Side-chain swaps in an antibody Fv against a DUF1707 domain-containing protein

Target, a DUF1707 domain-containing protein: MNDDFENQTGPKGRARILERLDKMVTLGRVTETEAARLRAAADMDQFDDAVRSIRVRHAGARLDAAVEGGQMTQEEADAYLERLGKGEHPRSLRTHLSKLHPRSHT

Starting Fv, numbered sequentially along its heavy (H:) and light (L:) chains: VH: EVQLLESGGGLVQPGGSLRLSCAASGFTISTYYVSWVRQAPGKGLEWVSAIERFLKVTYYADSVKGRFTISRDNSKNTLYLQMNSLRAEDTAVYYCAKDISYSDKGIFWGQGTLVTVSS VL: DIVMTQSPDSLAVSLGERATINCKSSQSLFNSDYGKNALAWYQQKPGQPPKLLIYWASKRASGVPDRFSGSGSGTDFTLTISSLQAEDVAVYYCQQYFDPPYTFGQGTKVEIK

In silico complex, binder last:
Amino acid sequence: MNDDFENQTGPKGRARILERLDKMVTLGRVTETEAARLRAAADMDQFDDAVRSIRVRHAGARLDAAVEGGQMTQEEADAYLERLGKGEHPRSLRTHLSKLHPRSHT
Amino acid sequence: EVQLLESGGGLVQPGGSLRLSCAASGFTISTYYVSWVRQAPGKGLEWVSAIERFLKVTYYADSVKGRFTISRDNSKNTLYLQMNSLRAEDTAVYYCAKDISYSDKGIFWGQGTLVTVSS
Amino acid sequence: DIVMTQSPDSLAVSLGERATINCKSSQSLFNSDYGKNALAWYQQKPGQPPKLLIYWASKRASGVPDRFSGSGSGTDFTLTISSLQAEDVAVYYCQQYFDPPYTFGQGTKVEIK
Repeated sequence: MNDDFENQTGPKGRARILERLDKMVTLGRVTETEAARLRAAADMDQFDDAVRSIRVRHAGARLDAAVEGGQMTQEEADAYLERLGKGEHPRSLRTHLSKLHPRSHT
Repeated sequence: EVQLLESGGGLVQPGGSLRLSCAASGFTISTYYVSWVRQAPGKGLEWVSAIERFLKVTYYADSVKGRFTISRDNSKNTLYLQMNSLRAEDTAVYYCAKDISYSDKGIFWGQGTLVTVSS
Repeated sequence: DIVMTQSPDSLAVSLGERATINCKSSQSLFNSDYGKNALAWYQQKPGQPPKLLIYWASKRASGVPDRFSGSGSGTDFTLTISSLQAEDVAVYYCQQYFDPPYTFGQGTKVEIK
């Protein structure tokens, strides 16, 4: 699954996200409430928090599926999402998680 | 075992304040979307407020916006609802609830705590 | 906000007969990340908290009897009790969890005819 927000930081990243926002809503990648919060953000901190919430939602769906499929534990998925919510880089966390549970099943 | 325990309800006069607590056990409260839902006597369920997992992003029903504040203390694994400027129509049983995940055992509800706003 | 509308408001059904409750949302509830509709059904008996019956529109929660089933997609959803039992007398609520605020339907009271 693509991370629609990867490498979209700072004022230039904000402008690019806002340019594409209507299309992302039409495609179902962003909800109406999420879009409204992004547009209404008063500063970069609020904007970044709103983006992080969407990224956590997107990653959560992938991690929830992985837990259901026996590829990881709920505790491991929760730890990944917590780090993502704090702004840590998703790729490094994904690498860690795949190493921890290649055979977590049954 | 997942458990949610609400407390802090009681009788309060209109215009008063009250803080509800929801202590979570069996899971880490910051890893889930958690919410307050209320039910006035003889009425249906009304979603009140929620806080996103890991984040300070909060949501409020229009009926409580500006008067209620949701918060979370991760060190105590506890969700709070600060209720100010209470009105008679805020009289309800208040439940806290943990959101669904694909792999979880579903949404869990506490037993509720009664808030009565009356002269 | 997504508006959830249940019908009927109340329903009287004979023991052993089928009960059908409808729920309509003002927007599609299809979550493309999960490939499923973000709709839940709850049962609430007097003096008790709500109990989850169905999530993702059609998935039965643990411990829920087979006579409860959910169906539908997009904006139109149905809870079916295939053979009503005495213990099924309750109020039933649908809830969307697609977009905050995660709103509820107004409820449907089910009674024995």

Nothing here is measured experimentally; all structures and binding effects are computational predictions.

Step 1 is H:Y32->F, at a CDR-H1 tyrosine that grazes target Q74 and D78 (target residues carry no prefix). For binding to the target, the swap is predicted to be neutral. Phenylalanine makes no lasting contact, suggesting that the hydroxyl matters little. The starting design remains the running best.

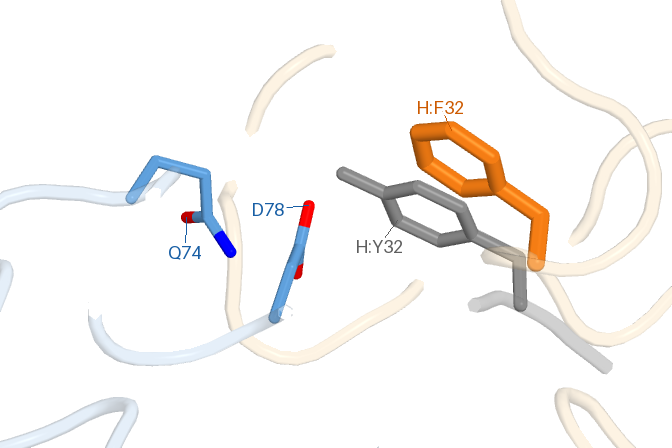
H:Y32->F beside target Q74 and D78, with the old side chain gray, the new one orange and target residues blue. These views use one predicted model apiece and draw its polar contacts as dashes; the text goes by what most predictions agree on, which may be fewer bonds.

Step 2, H:S103->R, replaces a CDR-H3 serine in faint contact with D64, E68 and Q74. The swap improves predicted affinity and is carried forward. Arginine forms a salt bridge with D78, although H:Y102 loses its packing against D64. A long, positive side chain probably suits this acidic patch because it reaches a carboxylate that serine cannot.

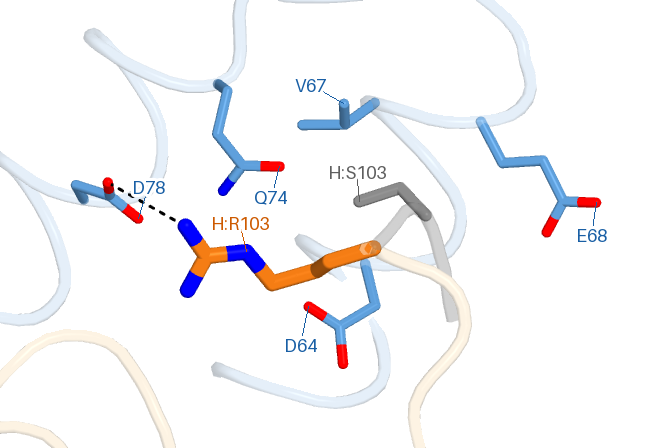
H:S103->R with target D64, E68, Q74 and D78.

Step 3, H:R53->I, changes a CDR-H2 arginine that pairs with D64. In the modelled complex, this is an affinity-reducing change, and it is dropped. Isoleucine finds no steady partner, and H:T31 and H:F54 lose contact with D78. New contacts elsewhere, including a hydrogen bond from H:Y59 to S53, apparently do not make up for the lost salt bridge and packing.

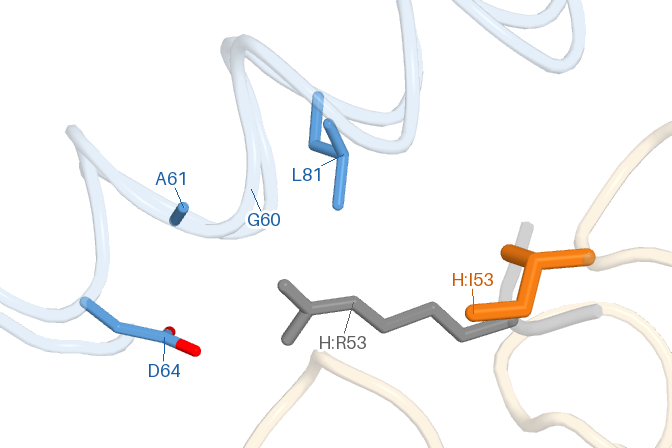
H:R53->I with target G60, A61, D64 and L81.

Step 4 is L:D33->S in CDR-L1, where aspartate forms a salt bridge with R57 and rests against A61. The computed effect on binding is neutral, and aspartate stays. Serine only brushes R57, H58 and A61, so the contacts do not explain why losing the charge pair is tolerated.

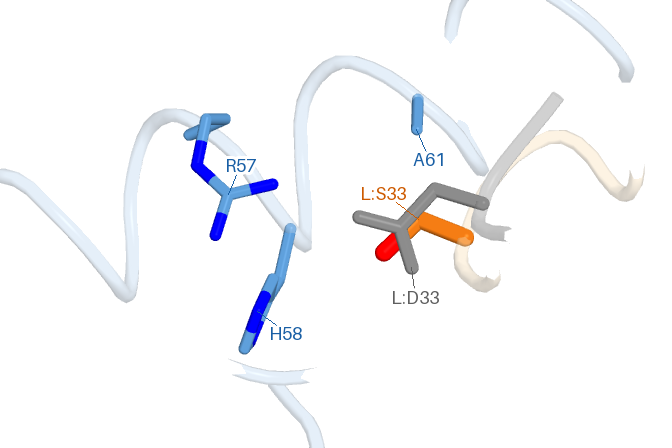
L:D33->S with target R57, H58 and A61.

Step 5, L:D33->E, lengthens the same acidic side chain beside R57 and A61. This weakens predicted affinity and is not kept. Glutamate leaves both partners, instead pairing with R29 and lying against H58. Negative charge alone seems insufficient here, and the extra methylene may place it less favorably.

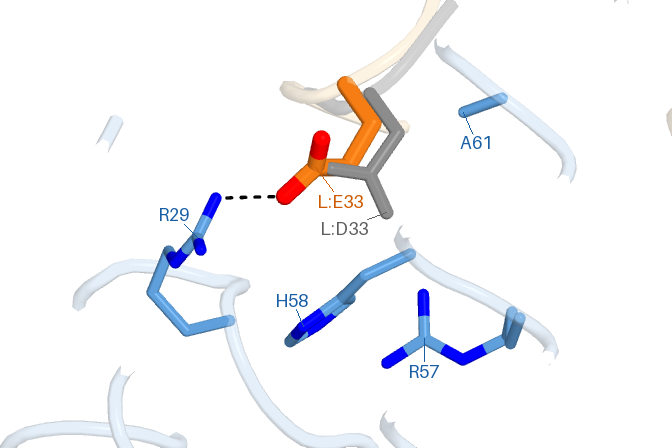
L:D33->E with target R29, R57, H58 and A61.

Step 6, L:S32->V, alters the neighboring serine, which scarcely reaches G28 in a target loop. The variant is modelled as affinity-enhancing and becomes the running best. Valine settles against G28, while L:D33 loses its contact with A61. Glycine leaves the backbone exposed, and a branched nonpolar group plausibly covers it better than serine does.

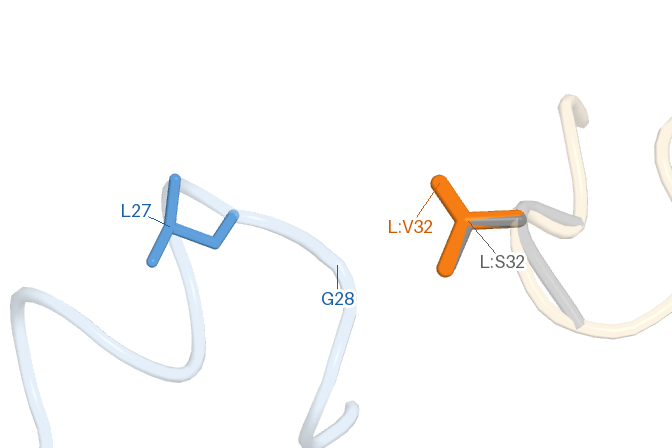
L:S32->V with target L27 and G28.

Step 7 is L:D99->T in CDR-L3. The aspartate sits against T31 and T33, hydrogen bonding to both and to the T33 backbone. For binding, the swap is predicted to be detrimental, and it is discarded. Threonine retains only glancing contact, probably because one hydroxyl on a shorter side chain cannot replace a carboxylate that accepts several hydrogen bonds.

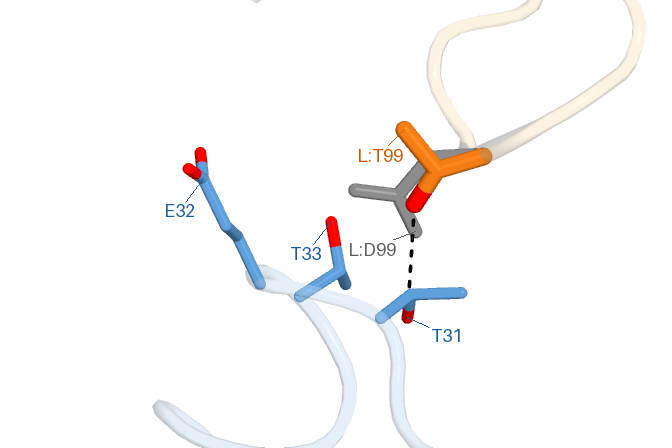
L:D99->T with target T31, E32 and T33.

Step 8, H:L55->S, shrinks a CDR-H2 leucine lying against R52, S53, V56 and G85. This leaves predicted affinity about as it is, and leucine is retained. Serine merely skims S53, while H:R103 gains a salt bridge with D64 that may offset the lost packing.

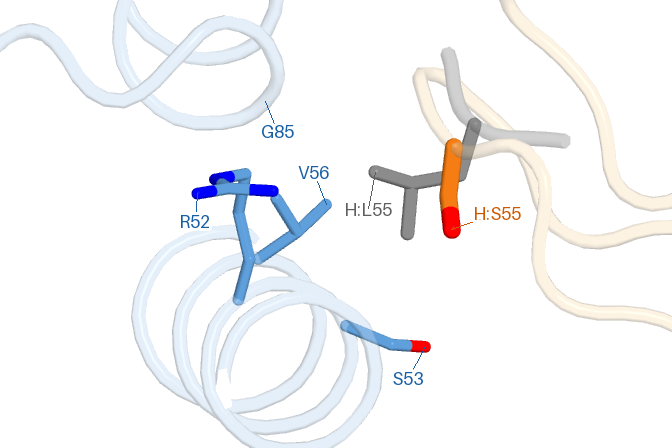
H:L55->S with target R52, S53, V56 and G85.

Step 9 combines H:F54->Y/L:G35->N/L:F98->Y/L:P100->A. Beforehand, H:F54 lies against D78, L81 and E82, L:G35 has no stable contact, L:F98 grazes T31, and the L:P100 backbone hydrogen bonds to T33. The combination is predicted to be affinity-enhancing, and all four swaps are carried forward. H:Y54 hydrogen bonds to D78 while staying against L81 and E82, and L:Y98 packs against T31. L:N35 still has no steady partner, and L:A100 preserves the backbone bond. The tyrosines are plausible contributors, but no swap is isolated.

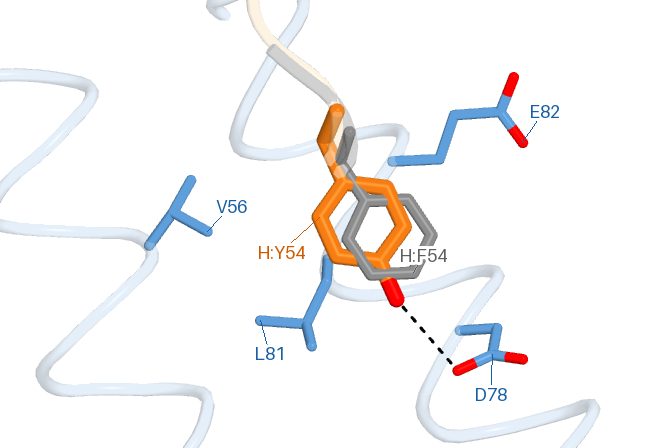
H:F54->Y with target V56, D78, L81 and E82.

Step 10, H:Y59->T, removes a CDR-H2 ring that rests on T33. For modelled binding, the swap is neutral, and the running best stands. Threonine hydrogen bonds to R37, and H:R103 loses its packing against Q74. The new polar contact may roughly balance these losses.

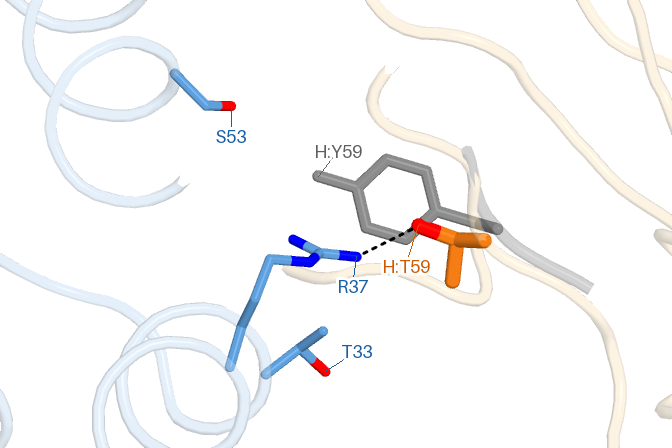
H:Y59->T with target T33, R37 and S53.

Step 11 is L:Y34->R, at a CDR-L1 tyrosine that covers A61 and D64 and hydrogen bonds to D64. Predicted affinity is essentially unchanged, so tyrosine stays. Arginine covers the same residues and forms a salt bridge with D64, while H:Y54 loses its bond to D78. One polar partner for D64 can apparently stand in for another.

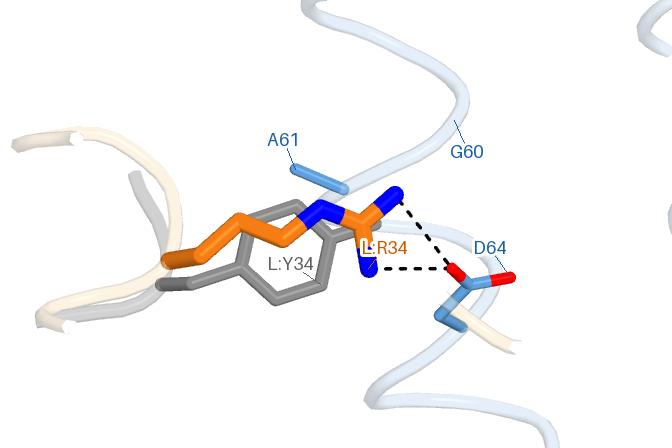
L:Y34->R with target G60, A61 and D64.

Step 12, L:Y34->F, keeps the ring beside A61 but removes the hydroxyl that bonds to D64. In the computed complex, this is an affinity-reducing change, and it is set aside. Phenylalanine contacts only A61, and the bond from H:Y54 to D78 disappears again. Because the arginine variant tolerates that second loss, disengagement from D64 is the likelier cause.

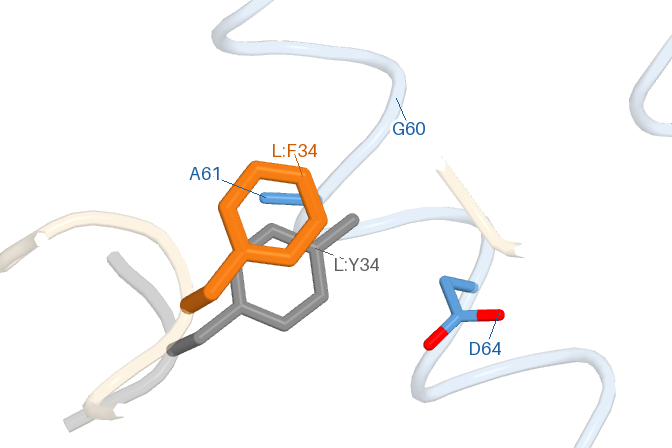
L:Y34->F with target G60, A61 and D64.

Step 13, H:Y54->R, replaces the tyrosine that bonds to D78 and leans on L81 and E82. The swap is expected to be detrimental to binding and is not adopted. Arginine bonds to the D78 backbone and touches E82 but leaves L81. Elsewhere, H:Y59 loses T33 and H:Y102 regains D64. Despite the nearby acids, the site seems to prefer a ring that can cover the nonpolar L81.

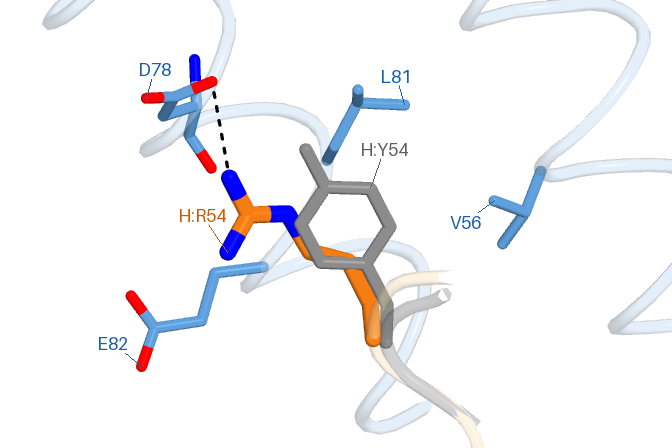
H:Y54->R with target V56, D78, L81 and E82.

Step 14, L:Y98->H, changes the CDR-L3 tyrosine packed against T31. The swap weakens computed affinity, and tyrosine is kept. Histidine makes only marginal contact with T31, as phenylalanine does before step 9, which suggests that tyrosine's greater reach is useful.

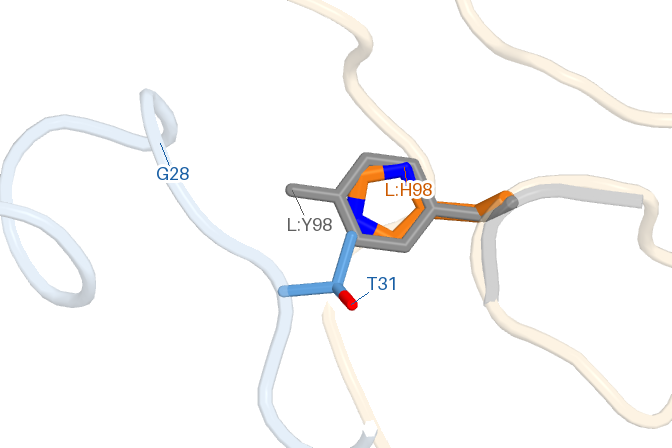
L:Y98->H with target G28 and T31.

Step 15 repeats L:D33->S, with the aspartate now forming salt bridges to both R29 and R57. Here the variant is predicted to be affinity-reducing and is dropped. Serine lightly touches M1, R57, H58 and A61. The contrast with step 4 may arise because the aspartate now also engages R29, so the same swap removes more.

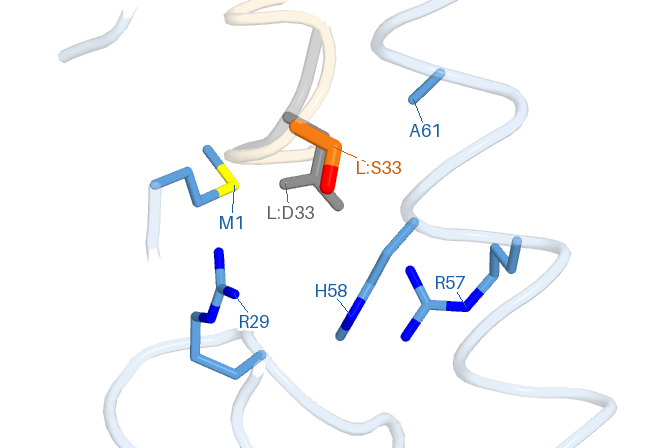
L:D33->S with target M1, R29, R57, H58 and A61.

Step 16 combines H:T31->R/H:E52->H/H:R103->Y/L:D33->Y. In the running best, H:T31 has no steady contact, H:E52 grazes S53, H:R103 lies along D64 and Q74 and pairs with D78, and L:D33 pairs with R29 and R57. For predicted binding, the set is neutral, and it is not carried forward. H:R31 takes over the D78 salt bridge, and H:H52 contacts S53 and V56, bonding to the S53 backbone. H:Y103 spreads over D64, Q74, D78 and L81 and hydrogen bonds to D78. L:Y33 meets M1, R29 and H58 and bonds to D4 and H58, while L:V32 loses G28. These new contacts may only offset the lost ones, though individual effects cannot be separated.

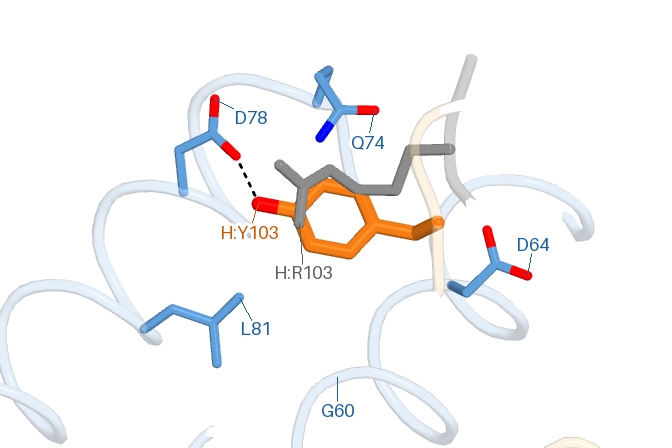
H:R103->Y with target D64, Q74, D78 and L81.

Step 17 combines H:I29->F/H:L55->V/L:K59->T. Of the old residues, only H:L55 steadily touches the target, at R52, S53, V56 and G85. The set improves predicted affinity and becomes the running best. Valine keeps those partners except V56, neither H:F29 nor L:T59 makes lasting contact, and H:Y54 loses its bond to D78. The contacts do not account for the gain, and no single swap can be credited.

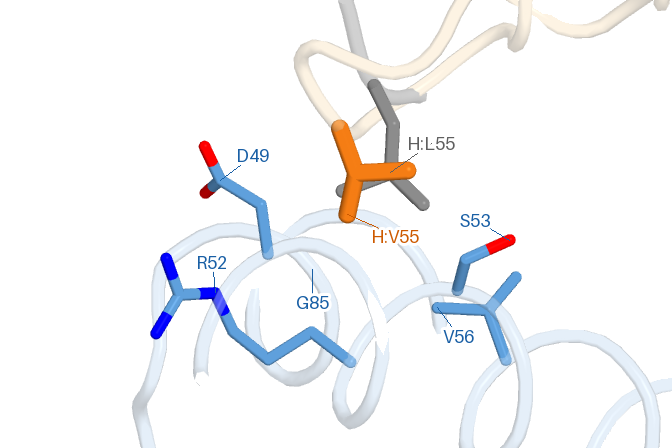
H:L55->V with target R52, S53, V56 and G85.

Step 18 combines H:T31->N/H:R53->V/H:Y59->W/L:V32->W. At this point H:T31 rests on D78, H:R53 only skims V56 and L81, H:Y59 lies on T33, and L:V32 covers G28. In the modelled complex, the variant is affinity-reducing, and the running best stands. H:N31 scarcely reaches D78, and H:V53 has no stable contact. H:W59 spans T33 and R37, while L:W32 keeps G28 and bonds to the L27 backbone. H:Y54 and L:D33 also gain packing, so the contacts offer no clear cause. Replacing H:R53 may contribute, as in step 3, although here it has no salt bridge to lose.

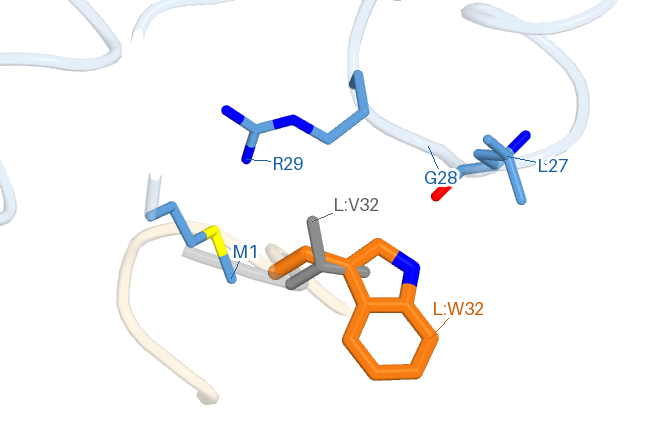
L:V32->W with target M1, L27, G28 and R29.

The overall best is the design from step 17: VH: EVQLLESGGGLVQPGGSLRLSCAASGFTFSTYYVSWVRQAPGKGLEWVSAIERYVKVTYYADSVKGRFTISRDNSKNTLYLQMNSLRAEDTAVYYCAKDISYRDKGIFWGQGTLVTVSS VL: DIVMTQSPDSLAVSLGERATINCKSSQSLFNVDYNKNALAWYQQKPGQPPKLLIYWASTRASGVPDRFSGSGSGTDFTLTISSLQAEDVAVYYCQQYYDAPYTFGQGTKVEIK

It carries H:I29->F/H:F54->Y/H:L55->V/H:S103->R/L:S32->V/L:G35->N/L:K59->T/L:F98->Y/L:P100->A. It is predicted to bind far better than the starting design, and its interface is modelled with confidence.

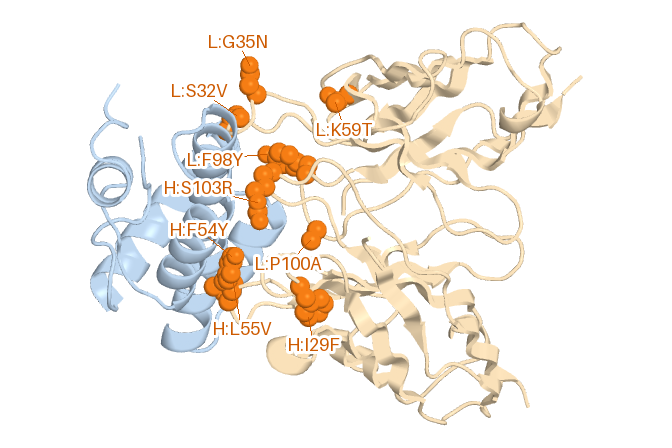
The whole final complex, with the target pale blue, the binder pale orange and side chains that differ from the start as orange spheres.

Against this target, the predictions favor complementary charges at two patches. The acidic helical surface suits a long, positive side chain at H:103, where arginine pairs with D78, while the adjacent H:Y102 hydrogen bonds to Q74 and D78. The basic pair R29 and R57 suits aspartate at L:33. Along target T31 to T33, the models favor the hydrogen-bonding carboxylate of L:D99, tyrosine at L:98, and a backbone bond from L:100 that either proline or alanine supplies.

Around these polar contacts, the predictions favor an aromatic ring at H:54 over L81 and E82, a compact nonpolar residue at L:32 over G28, and a side chain at L:34 that reaches D64, as tyrosine and arginine both do. H:55 and H:59 tolerate smaller residues. The swaps to avoid for predicted affinity are glutamate or serine at L:33, phenylalanine at L:34, histidine at L:98, threonine at L:99, arginine at H:54, and isoleucine, and possibly valine, in place of H:R53.